Variants of a minibinder against a 2'-5' RNA ligase

The target is 2'-5' RNA ligase from Bacillota, possibly one domain of it: MPFAIVGYYDKYTDEKIKLLWKGMADIGVDDYLIRSDNNPHFKFAMYEDLDINNVQQELYSMTKTIKKLPVQFKSYSFYPNEKPFISIDLAVSHLILDIQDEIRKKCDKYAKLYDFNYFDQGIWKPDCQLTIEFEKEKLGKAIEYLSNTVLPFDGIVERIGIIEFPPAKQLFSYELI

The starting binder is: MPKPERTTLAVVHIDQPLSDPDALAKLDEFLDAFLGPSDELGLRVVIESDTYSYLRRGGEEILRKRVVINFTRPIQ

Predicted structure:
């Protein structure tokens, strides 16, 4: 059963992302995320399986020393393959990379790792999903909509937690200081 | 004084299996399919690109073309 360690945003940041989710639904590109019980987030790490108790303990201890993190949403990422999808990218900072590295160092030993390198230092980037896969004929509508939005905009990472998926189940989260 | 313009930064990621002998041609084909809608919108596109590989689930090596684009529109 796959798991992800995720960053969650404060209320105002959530609302900004959900406006984009609603926009995707309103123009008929994709309505899955706005209709779901998911909160906007990005992934620090993804595991095929993990020891929940040990990882929960590591996150509990770690988050007592991590301040709420100002972030910037800087660009959209388009993946215009056979089944396109879209995300919004966070600017990469030394601080967010350091947090991600600490998460991997503390949690990897309690997990079954994937054989992909998406979450390796030098490759990993924080992004927040704006759609699941949608029909490629809708790509023009998505481009028109997103090209008229304003970037960059600011946000705050407020919590770190774990989700189990599919379907996404938020297991727990810890507030940063 | 010219009218102000809105600029939105986007990154386009086009993936093909490295094992596909037509991978490079398909990267260009999918990029062209993306750019077609942008031309219809009257958007200005600034191209910066590179091509590299990474590993996806199952250990398969993927060739990715990554293109950075500015979408520019007049403020309405």
């Amino acid at each position: 059963m796959p798991f992800a360690i995720v960053g969650y945003y404060d209320k105002y940041t959530d609302e900004k992302i959900k406006l984009l989710w609603k926009g995707m639904a309103d123009i008929g590109v994709d309505d899955y995320l706005i209709r779901s019980d998911n909160n906007p987030h990005f992934k620090f790490a993804m595991y095929e399986d993990l020891d929940i108790n040990n990882v929960q303990q590591e996150l509990y201890s770690m988050t007592k020393t991590i301040k709420k993190l100002p972030v910037q949403f800087k660009s959209y990422s388009f993946y215009p393959n056979e089944k396109p999808f879209i995300s919004i990218d966070l600017a990469v900072s030394h601080l967010i990379l350091d947090i991600q590295d600490e998460i991997r160092k503390k949690c990897d030993k309690y997990a079954k790792l994937y054989d992909f390198n998406y979450f390796d230092q030098g490759i990993w980037k924080p992004d927040c999903q704006l759609t699941i896969e949608f029909e490629k004929e809708k790509l023009g509508k998505a481009i028109e909509y997103l090209s008229n939005t304003v970037l960059p905009f600011d946000g705050i990472v407020e919590r770190i937690g774990i989700i189990e998926f599919p379907p996404a189940k938020q297991l727990f989260s810890y507030e940063l200081i | 004084m010219p009218k102000p313009e809105r600029t939105t930064l986007a990154v386009v990621h086009i993936d093909q299996p490295l094992s596909d002998p037509d991978a490079l041609a398909k990267l260009d084909e999918f990029l062209d399919a993306f750019l077609g809608p942008s031309d219809e919108l009257g958007l200005r596109v600034v191209i910066e690109s590179d091509t590299y590989s990474y590993l996806r689930r199952g250990g398969e090596e993927i060739l990715r073309k990554r293109v950075v684009i500015n979408f520019t529109r007049p403020i309405q």

All structures here are predictions, and the binding outcomes are computed from them rather than measured.

1. Is the V11Y+F34T+F71L variant predicted to strengthen or weaken binding to the target? Result: Predicted to weaken it greatly, so the starting binder remains the incumbent, the design on which changes are made. In it, Val11 forms backbone hydrogen bonds with target Tyr76 and Phe78. Binder Phe34 rests against target Phe78, Pro80 and Ile143, and binder Phe71 against target Ile143 and Ser147. The variant cannot be placed reliably. Removing both rings may strip away hydrophobic support, but no change is isolated.

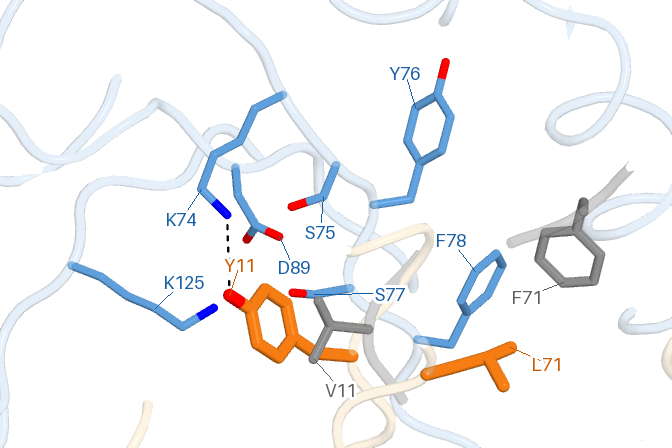
V11Y and F71L with target Tyr76, Ser77 and Phe78, showing old side chains in gray, new ones in orange and target residues in blue. Throughout, dashed lines are the polar contacts of just the one model drawn; some don't hold up in repeat predictions, and the text doesn't count them.

2. What happens to binding of the target when the binder carries L9P+R64H+R73P? Result: Predicted binding deteriorates sharply, and the incumbent stays. Binder Leu9 originally pairs its backbone with target Tyr76, while binder Arg64 and Arg73 touch target Tyr79 and Ser147, respectively. No dependable binding arrangement emerges for the variant. Proline lacks a backbone amide hydrogen, so it plausibly disrupts the binder's first and third strands.

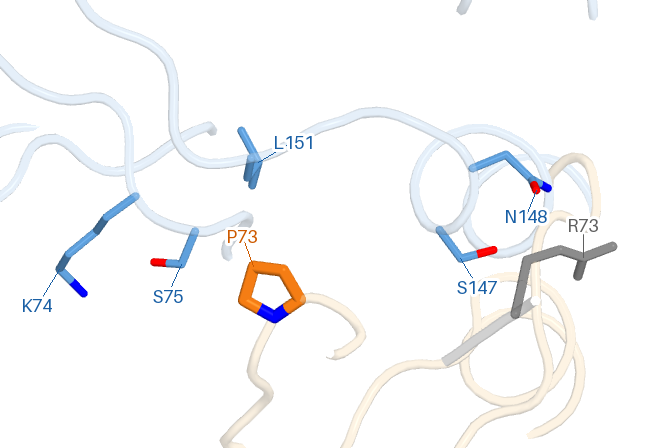
R73P, with the variant overlaid on the earlier design's pose, near target Ser147, Asn148 and Leu151.

3. Does the T8H+H13I variant represent an improvement in binding to the target? Result: No, a large predicted regression. In the binder's first strand, His8 adds contact with target Leu151 but lacks threonine's hydrogen bond to the target Ser147 backbone. Binder Ile13 still touches target Tyr79, but loses histidine's contacts with Ser77 and its backbone bond to Phe78. Loosened strand pairing may be responsible, although the changes cannot be separated.

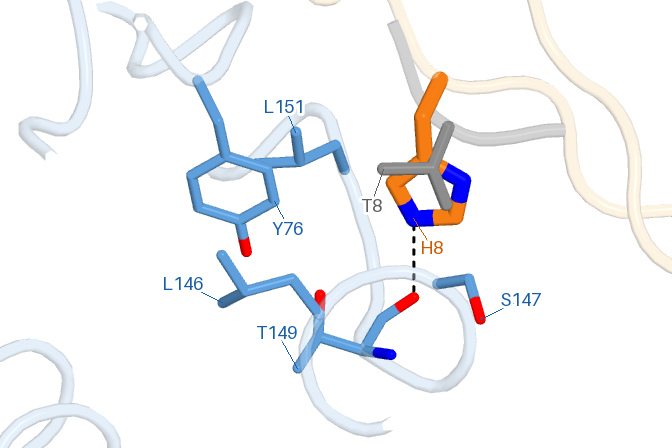
T8H beside target Tyr76, Ser147, Thr149 and Leu151.

4. Is the I14L+S38L variant predicted to strengthen or weaken binding? Result: Predicted to strengthen it, and this design becomes the incumbent. Binder Leu14 lies against target Pro80, as isoleucine does. In the binder's helix, Ser38 only grazes target Ile143, whereas Leu38 settles against it and binder Leu41 draws back. A nonpolar side chain should suit this hydrophobic spot, but either change could supply the gain.

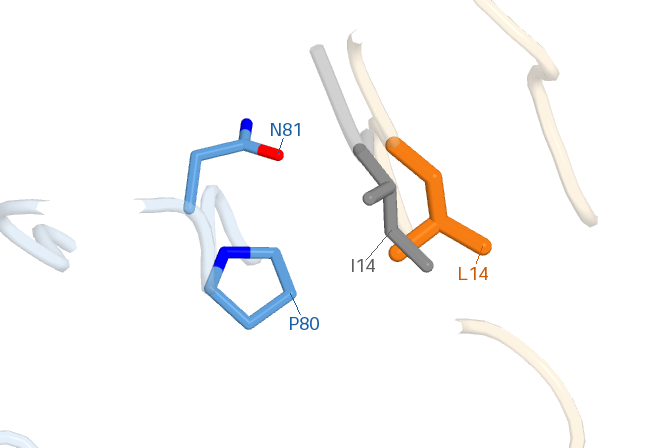
I14L beside target Pro80 and Asn81.

5. What happens to binding when the binder carries L14Y+L41Y? Result: Binding is expected to deteriorate, so both leucines stay. Binder Tyr14 keeps the contact with target Pro80, and helix position 41 trades a faint touch on target Ile143 for one on Gly140. Binder Phe34 also loses target Phe78, suggesting that the larger rings disturb nearby packing without adding much.

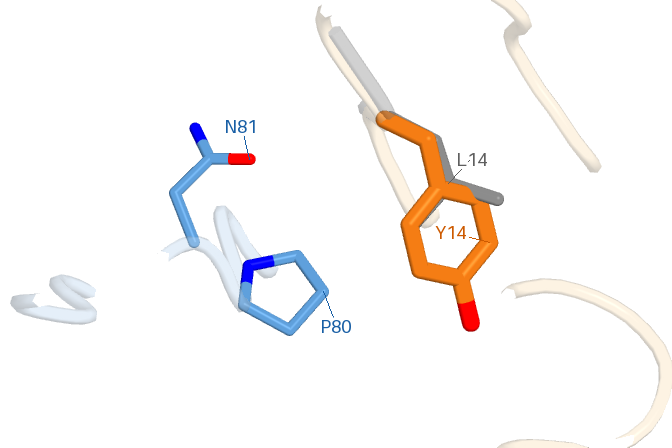
L14Y next to target Pro80 and Asn81.

6. Does the R6Y+F71N variant represent an improvement in binding? Result: No, the predicted regression is large. Binder Arg6, in the first strand, hydrogen-bonds to the backbone of target Asn148, and binder Phe71, in the third, covers target Ile143 and Ser147. Neither replacement holds a lasting contact, and binder Leu38 leaves target Ile143. Losing this grip on the target helix probably explains the decline, with each change's share unknown.

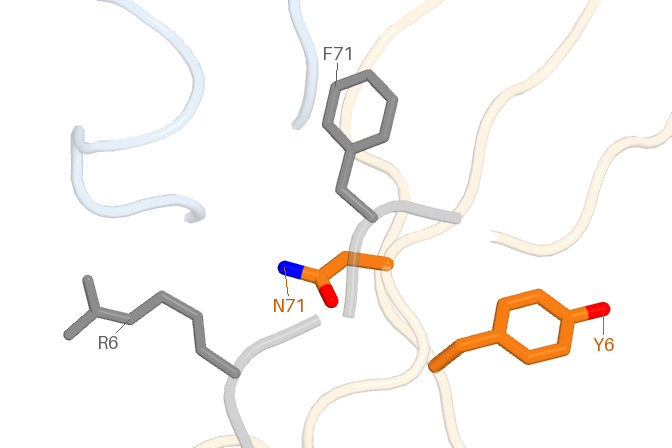
R6Y and F71N, with the old binder overlaid on the new pose and no target residue near enough to draw.

7. Is the R64M variant predicted to strengthen or weaken binding? Result: Predicted to strengthen it, and the change is carried forward. Binder Arg64, in the third strand, leans on target Tyr79, while Met64 has no persistent partner. Elsewhere, binder Arg6 gains a hydrogen bond to the target Thr149 backbone and binder Leu41 regains target Ile143, though binder Leu55 loses its bonds to target Asn117. The benefit belongs to this change but seems indirect, perhaps a small resettling of the interface.

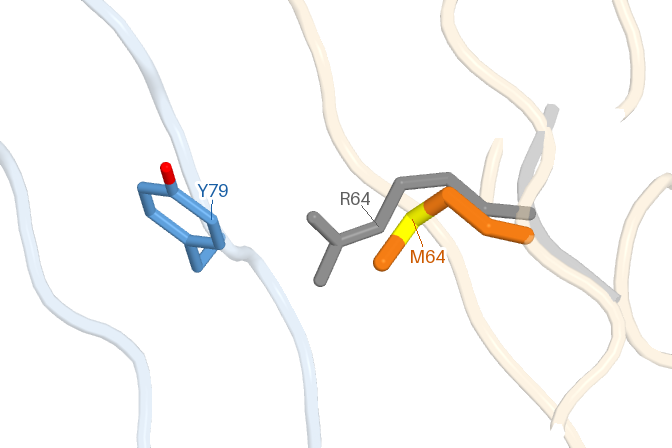
R64M near target Tyr79.

8. What happens to binding when the binder carries V45P+M64R+F71M? Result: Modelled binding deteriorates, and the incumbent stays. Binder Arg64 returns to target Tyr79. Binder Met71 keeps the ring's contacts with target Phe78 and Ser147 but exchanges Ile143 for Leu146. Binder position 45 has no stable target contact either way, though proline could strain its strand. Any of the changes might contribute.

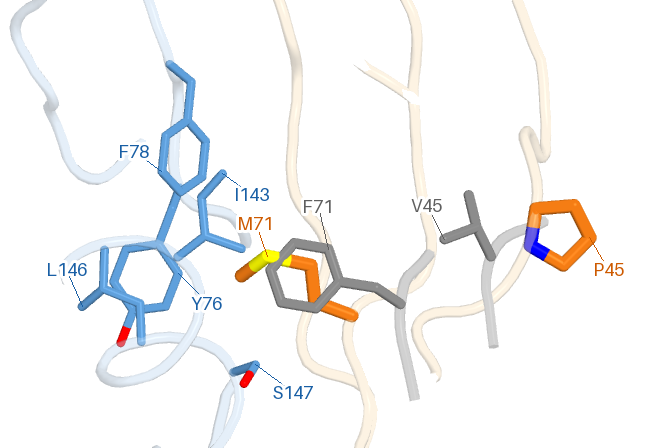
F71M and V45P with target Phe78, Ile143, Leu146 and Ser147.

9. Does the F34S variant represent an improvement in binding? Result: No, a severe predicted regression. From the binder's helix, Phe34 reaches target Phe78, Pro80 and Ile143, bridging the target's strand and helix. With serine there, the binder's placement becomes uncertain. This lone change suggests that the ring is a hydrophobic anchor that a small polar side chain cannot replace, consistent with design 1, which has threonine here.

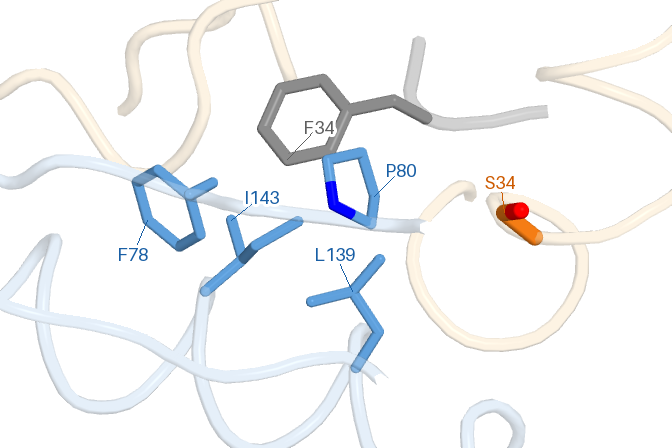
F34S, with the variant overlaid on the earlier design's pose, among target Phe78, Pro80, Leu139 and Ile143.

10. Is the A10M variant predicted to strengthen or weaken binding? Result: Predicted to weaken it, so alanine stays. Binder Ala10, in the first strand, touches target Phe78. Methionine additionally reaches target Tyr76, Ile143, Leu146 and Ser147, but binder Phe71 loses target Phe78. The long side chain may compete for occupied space, so broader contact need not mean a better fit.

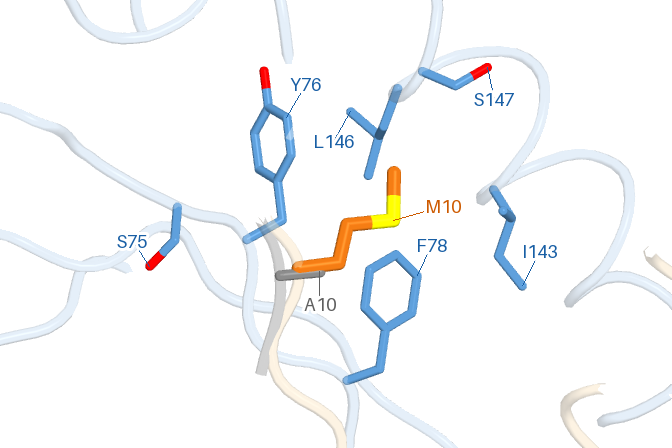
A10M among target Tyr76, Phe78, Ile143, Leu146 and Ser147.

11. What happens to binding when the binder carries F30M+P37I+L43A? Result: Predicted binding improves, making this the incumbent. In the binder's helix, Met30 brushes target Pro80 and Asn81 where phenylalanine has no lasting contact, and Ile37 meets target Leu139 where proline meets Gly140 and Ile143. Binder loop residue Ala43 gives up leucine's light touch on target Ile143 and Ser147. Binder Arg73 gains a salt bridge with target Glu144, while binder Leu38 loses target Ile143. Replacing proline may steady the helix, but the credit cannot be assigned.

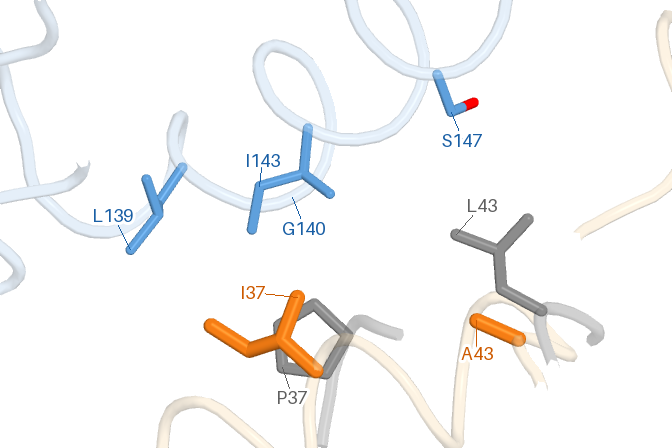
P37I and L43A with target Leu139, Gly140, Ile143 and Ser147.

12. Does the L9V+V11F variant represent an improvement in binding? Result: No; predicted binding is neither better nor worse, and the incumbent stays. Binder Val9 touches target Ser75 as leucine does, and binder Phe11 adds contacts with target Ser75, Ser77 and Lys125. Both keep their backbone bonds to the target strand, which seem to matter more here than side-chain size.

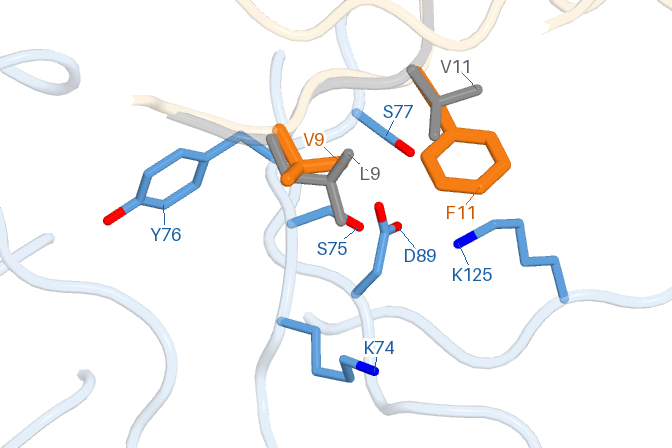
V11F and L9V beside target Ser75, Tyr76, Ser77 and Lys125.

13. Is the L9I+R57L+R73L variant predicted to strengthen or weaken binding? Result: Neither; predicted binding stays about the same, and the changes are not kept. Binder Ile9 and Leu57 preserve contacts with target Ser75 and Phe116, respectively. Binder Leu73 lies against target Ser147, giving up arginine's hydrogen bond to it and the salt bridge with target Glu144. That bridge appears dispensable, or its loss is offset.

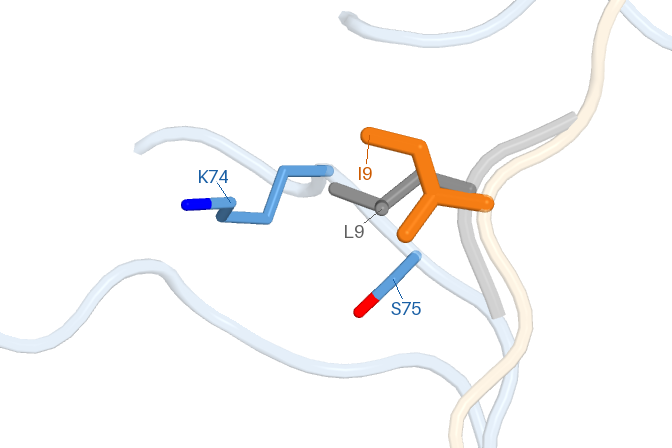
L9I beside target Lys74 and Ser75.

14. What happens to binding when the binder carries I37L+L55V+Q76S? Result: Binding is expected to stay level, leaving the incumbent in place. Binder Leu37 extends from target Leu139 to Gly140 and Ile143. In the binder's second strand, position 55 shifts from target Ile123 to Phe116, and binder Ser76 hydrogen-bonds with target Asn148 where glutamine rests against it. These changes conserve nonpolar or polar character and may simply trade comparable contacts.

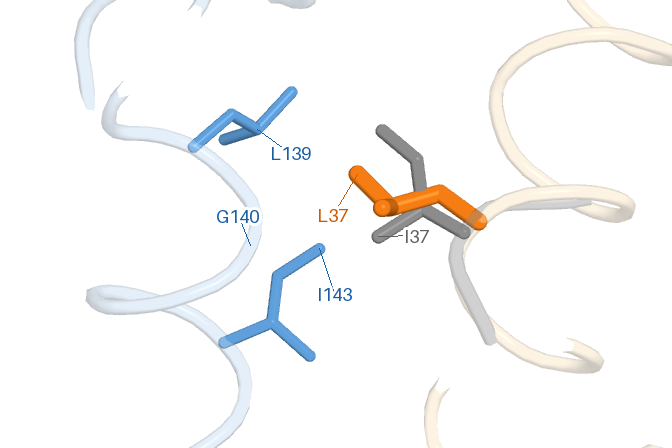
I37L beside target Leu139, Gly140 and Ile143.

15. Does the H13Y variant represent an improvement in binding? Result: No; computed binding is about equal, so histidine stays. Binder Tyr13 loses the hydrogen bond to target Ser77, but still lies against Ser77 and Tyr79, keeps the backbone bond with Phe78 and reaches Lys125. Together with design 3, this suggests that a flat ring and intact strand pairing count for more than the side-chain hydrogen bond.

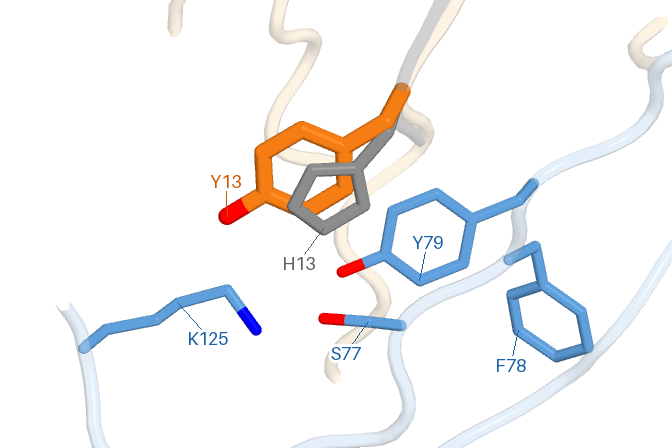
H13Y with target Ser77, Phe78, Tyr79 and Lys125.

16. Is the L9F variant predicted to strengthen or weaken binding? Result: Neither; predicted binding is much the same, and leucine stays. Binder Phe9 retains the contact with target Ser75 and the backbone bond with target Tyr76. The ring finds no new partner, which fits a position that mainly serves to pair the strands.

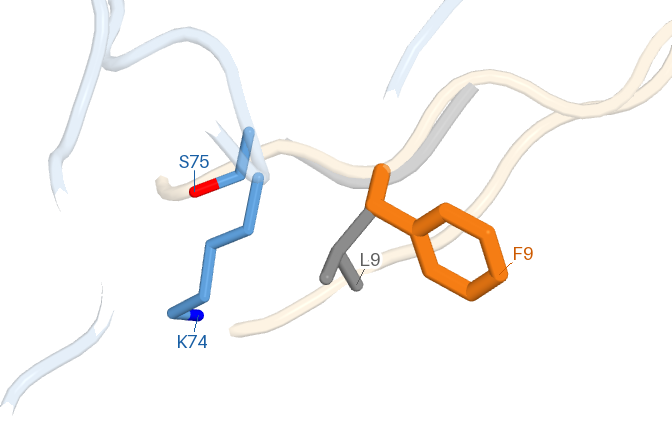
L9F next to target Lys74 and Ser75.

17. What happens to binding when the binder carries A10L+M64R+K65Q? Result: Modelled binding stays level, and the incumbent remains. Binder Leu10 keeps target Phe78 and adds Tyr76, binder Arg64 only skims target Tyr79, and binder position 65 has no stable contact before or after. The contacts do not clearly explain why restoring arginine and enlarging position 10 cost nothing overall; the changes may offset one another.

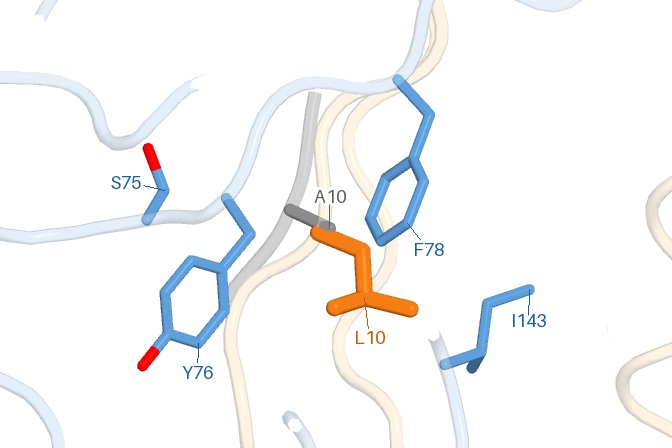
A10L among target Ser75, Tyr76, Phe78 and Ile143.

18. Does the P74Y variant represent an improvement in binding? Result: No; predicted binding is essentially unchanged, so proline stays. Binder Pro74, in the third strand, just reaches target Asn148, while tyrosine finds no regular partner. Binder Gln76 also loses its contacts with target Asn148, suggesting that the binder's tail contributes little.

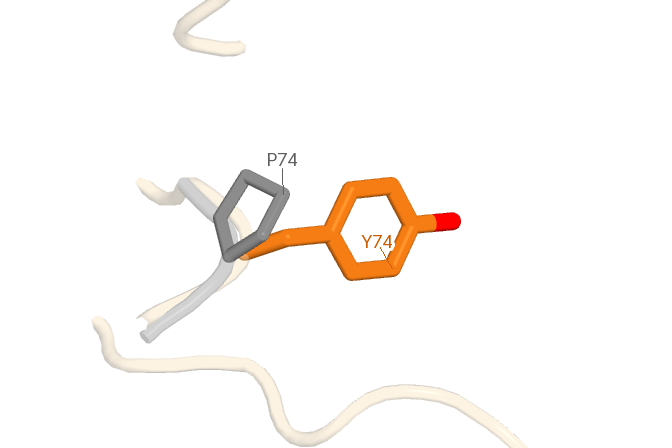
P74Y, with no target residue near enough to draw.

The best overall is design 11, which carries I14L+F30M+P37I+S38L+L43A+R64M relative to the start and is predicted to bind far better. Its sequence is: MPKPERTTLAVVHLDQPLSDPDALAKLDEMLDAFLGILDELGARVVIESDTYSYLRRGGEEILMKRVVINFTRPIQ

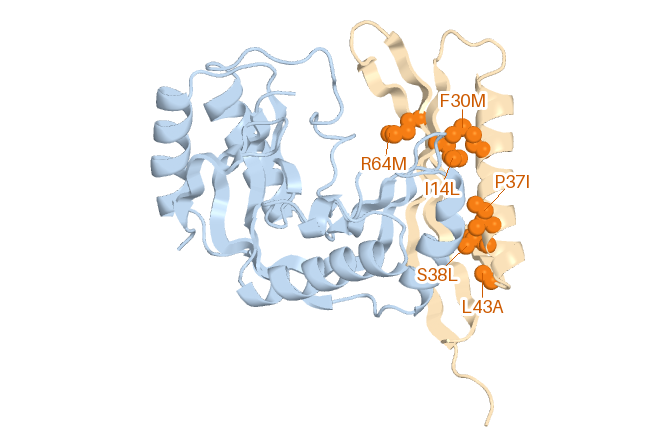
The whole final complex, with the target in pale blue, the binder in pale orange and side chains that differ from the start as orange spheres.

What does this target want from a binder? The predictions favor a strand whose backbone, at binder positions 9, 11 and 13, pairs with target Tyr76 and Phe78. Position 9 accepts leucine, valine, isoleucine or phenylalanine, position 11 valine or phenylalanine, and position 13 histidine or tyrosine. Alanine suffices at binder position 10, where leucine is tolerated alongside other changes.

They also favor hydrophobic cover for target Phe78, Pro80, Leu139 and Ile143. Binder Phe34 is the clearest anchor, with Phe71 supported only by combined changes, and aliphatic side chains suit binder positions 14, 37, 38 and 41. Methionine is preferred to arginine at binder position 64 when compared alone. The binder's second strand and following loop meet the target loop around Asp115 to Asn117, largely through backbone bonds, and allow some side-chain variation.

The predictions argue against small polar residues at binder positions 34 and 71, methionine at 10, tyrosines together at 14 and 41, and new prolines within the strands. Of these warnings, only F34S and A10M rest on isolated changes.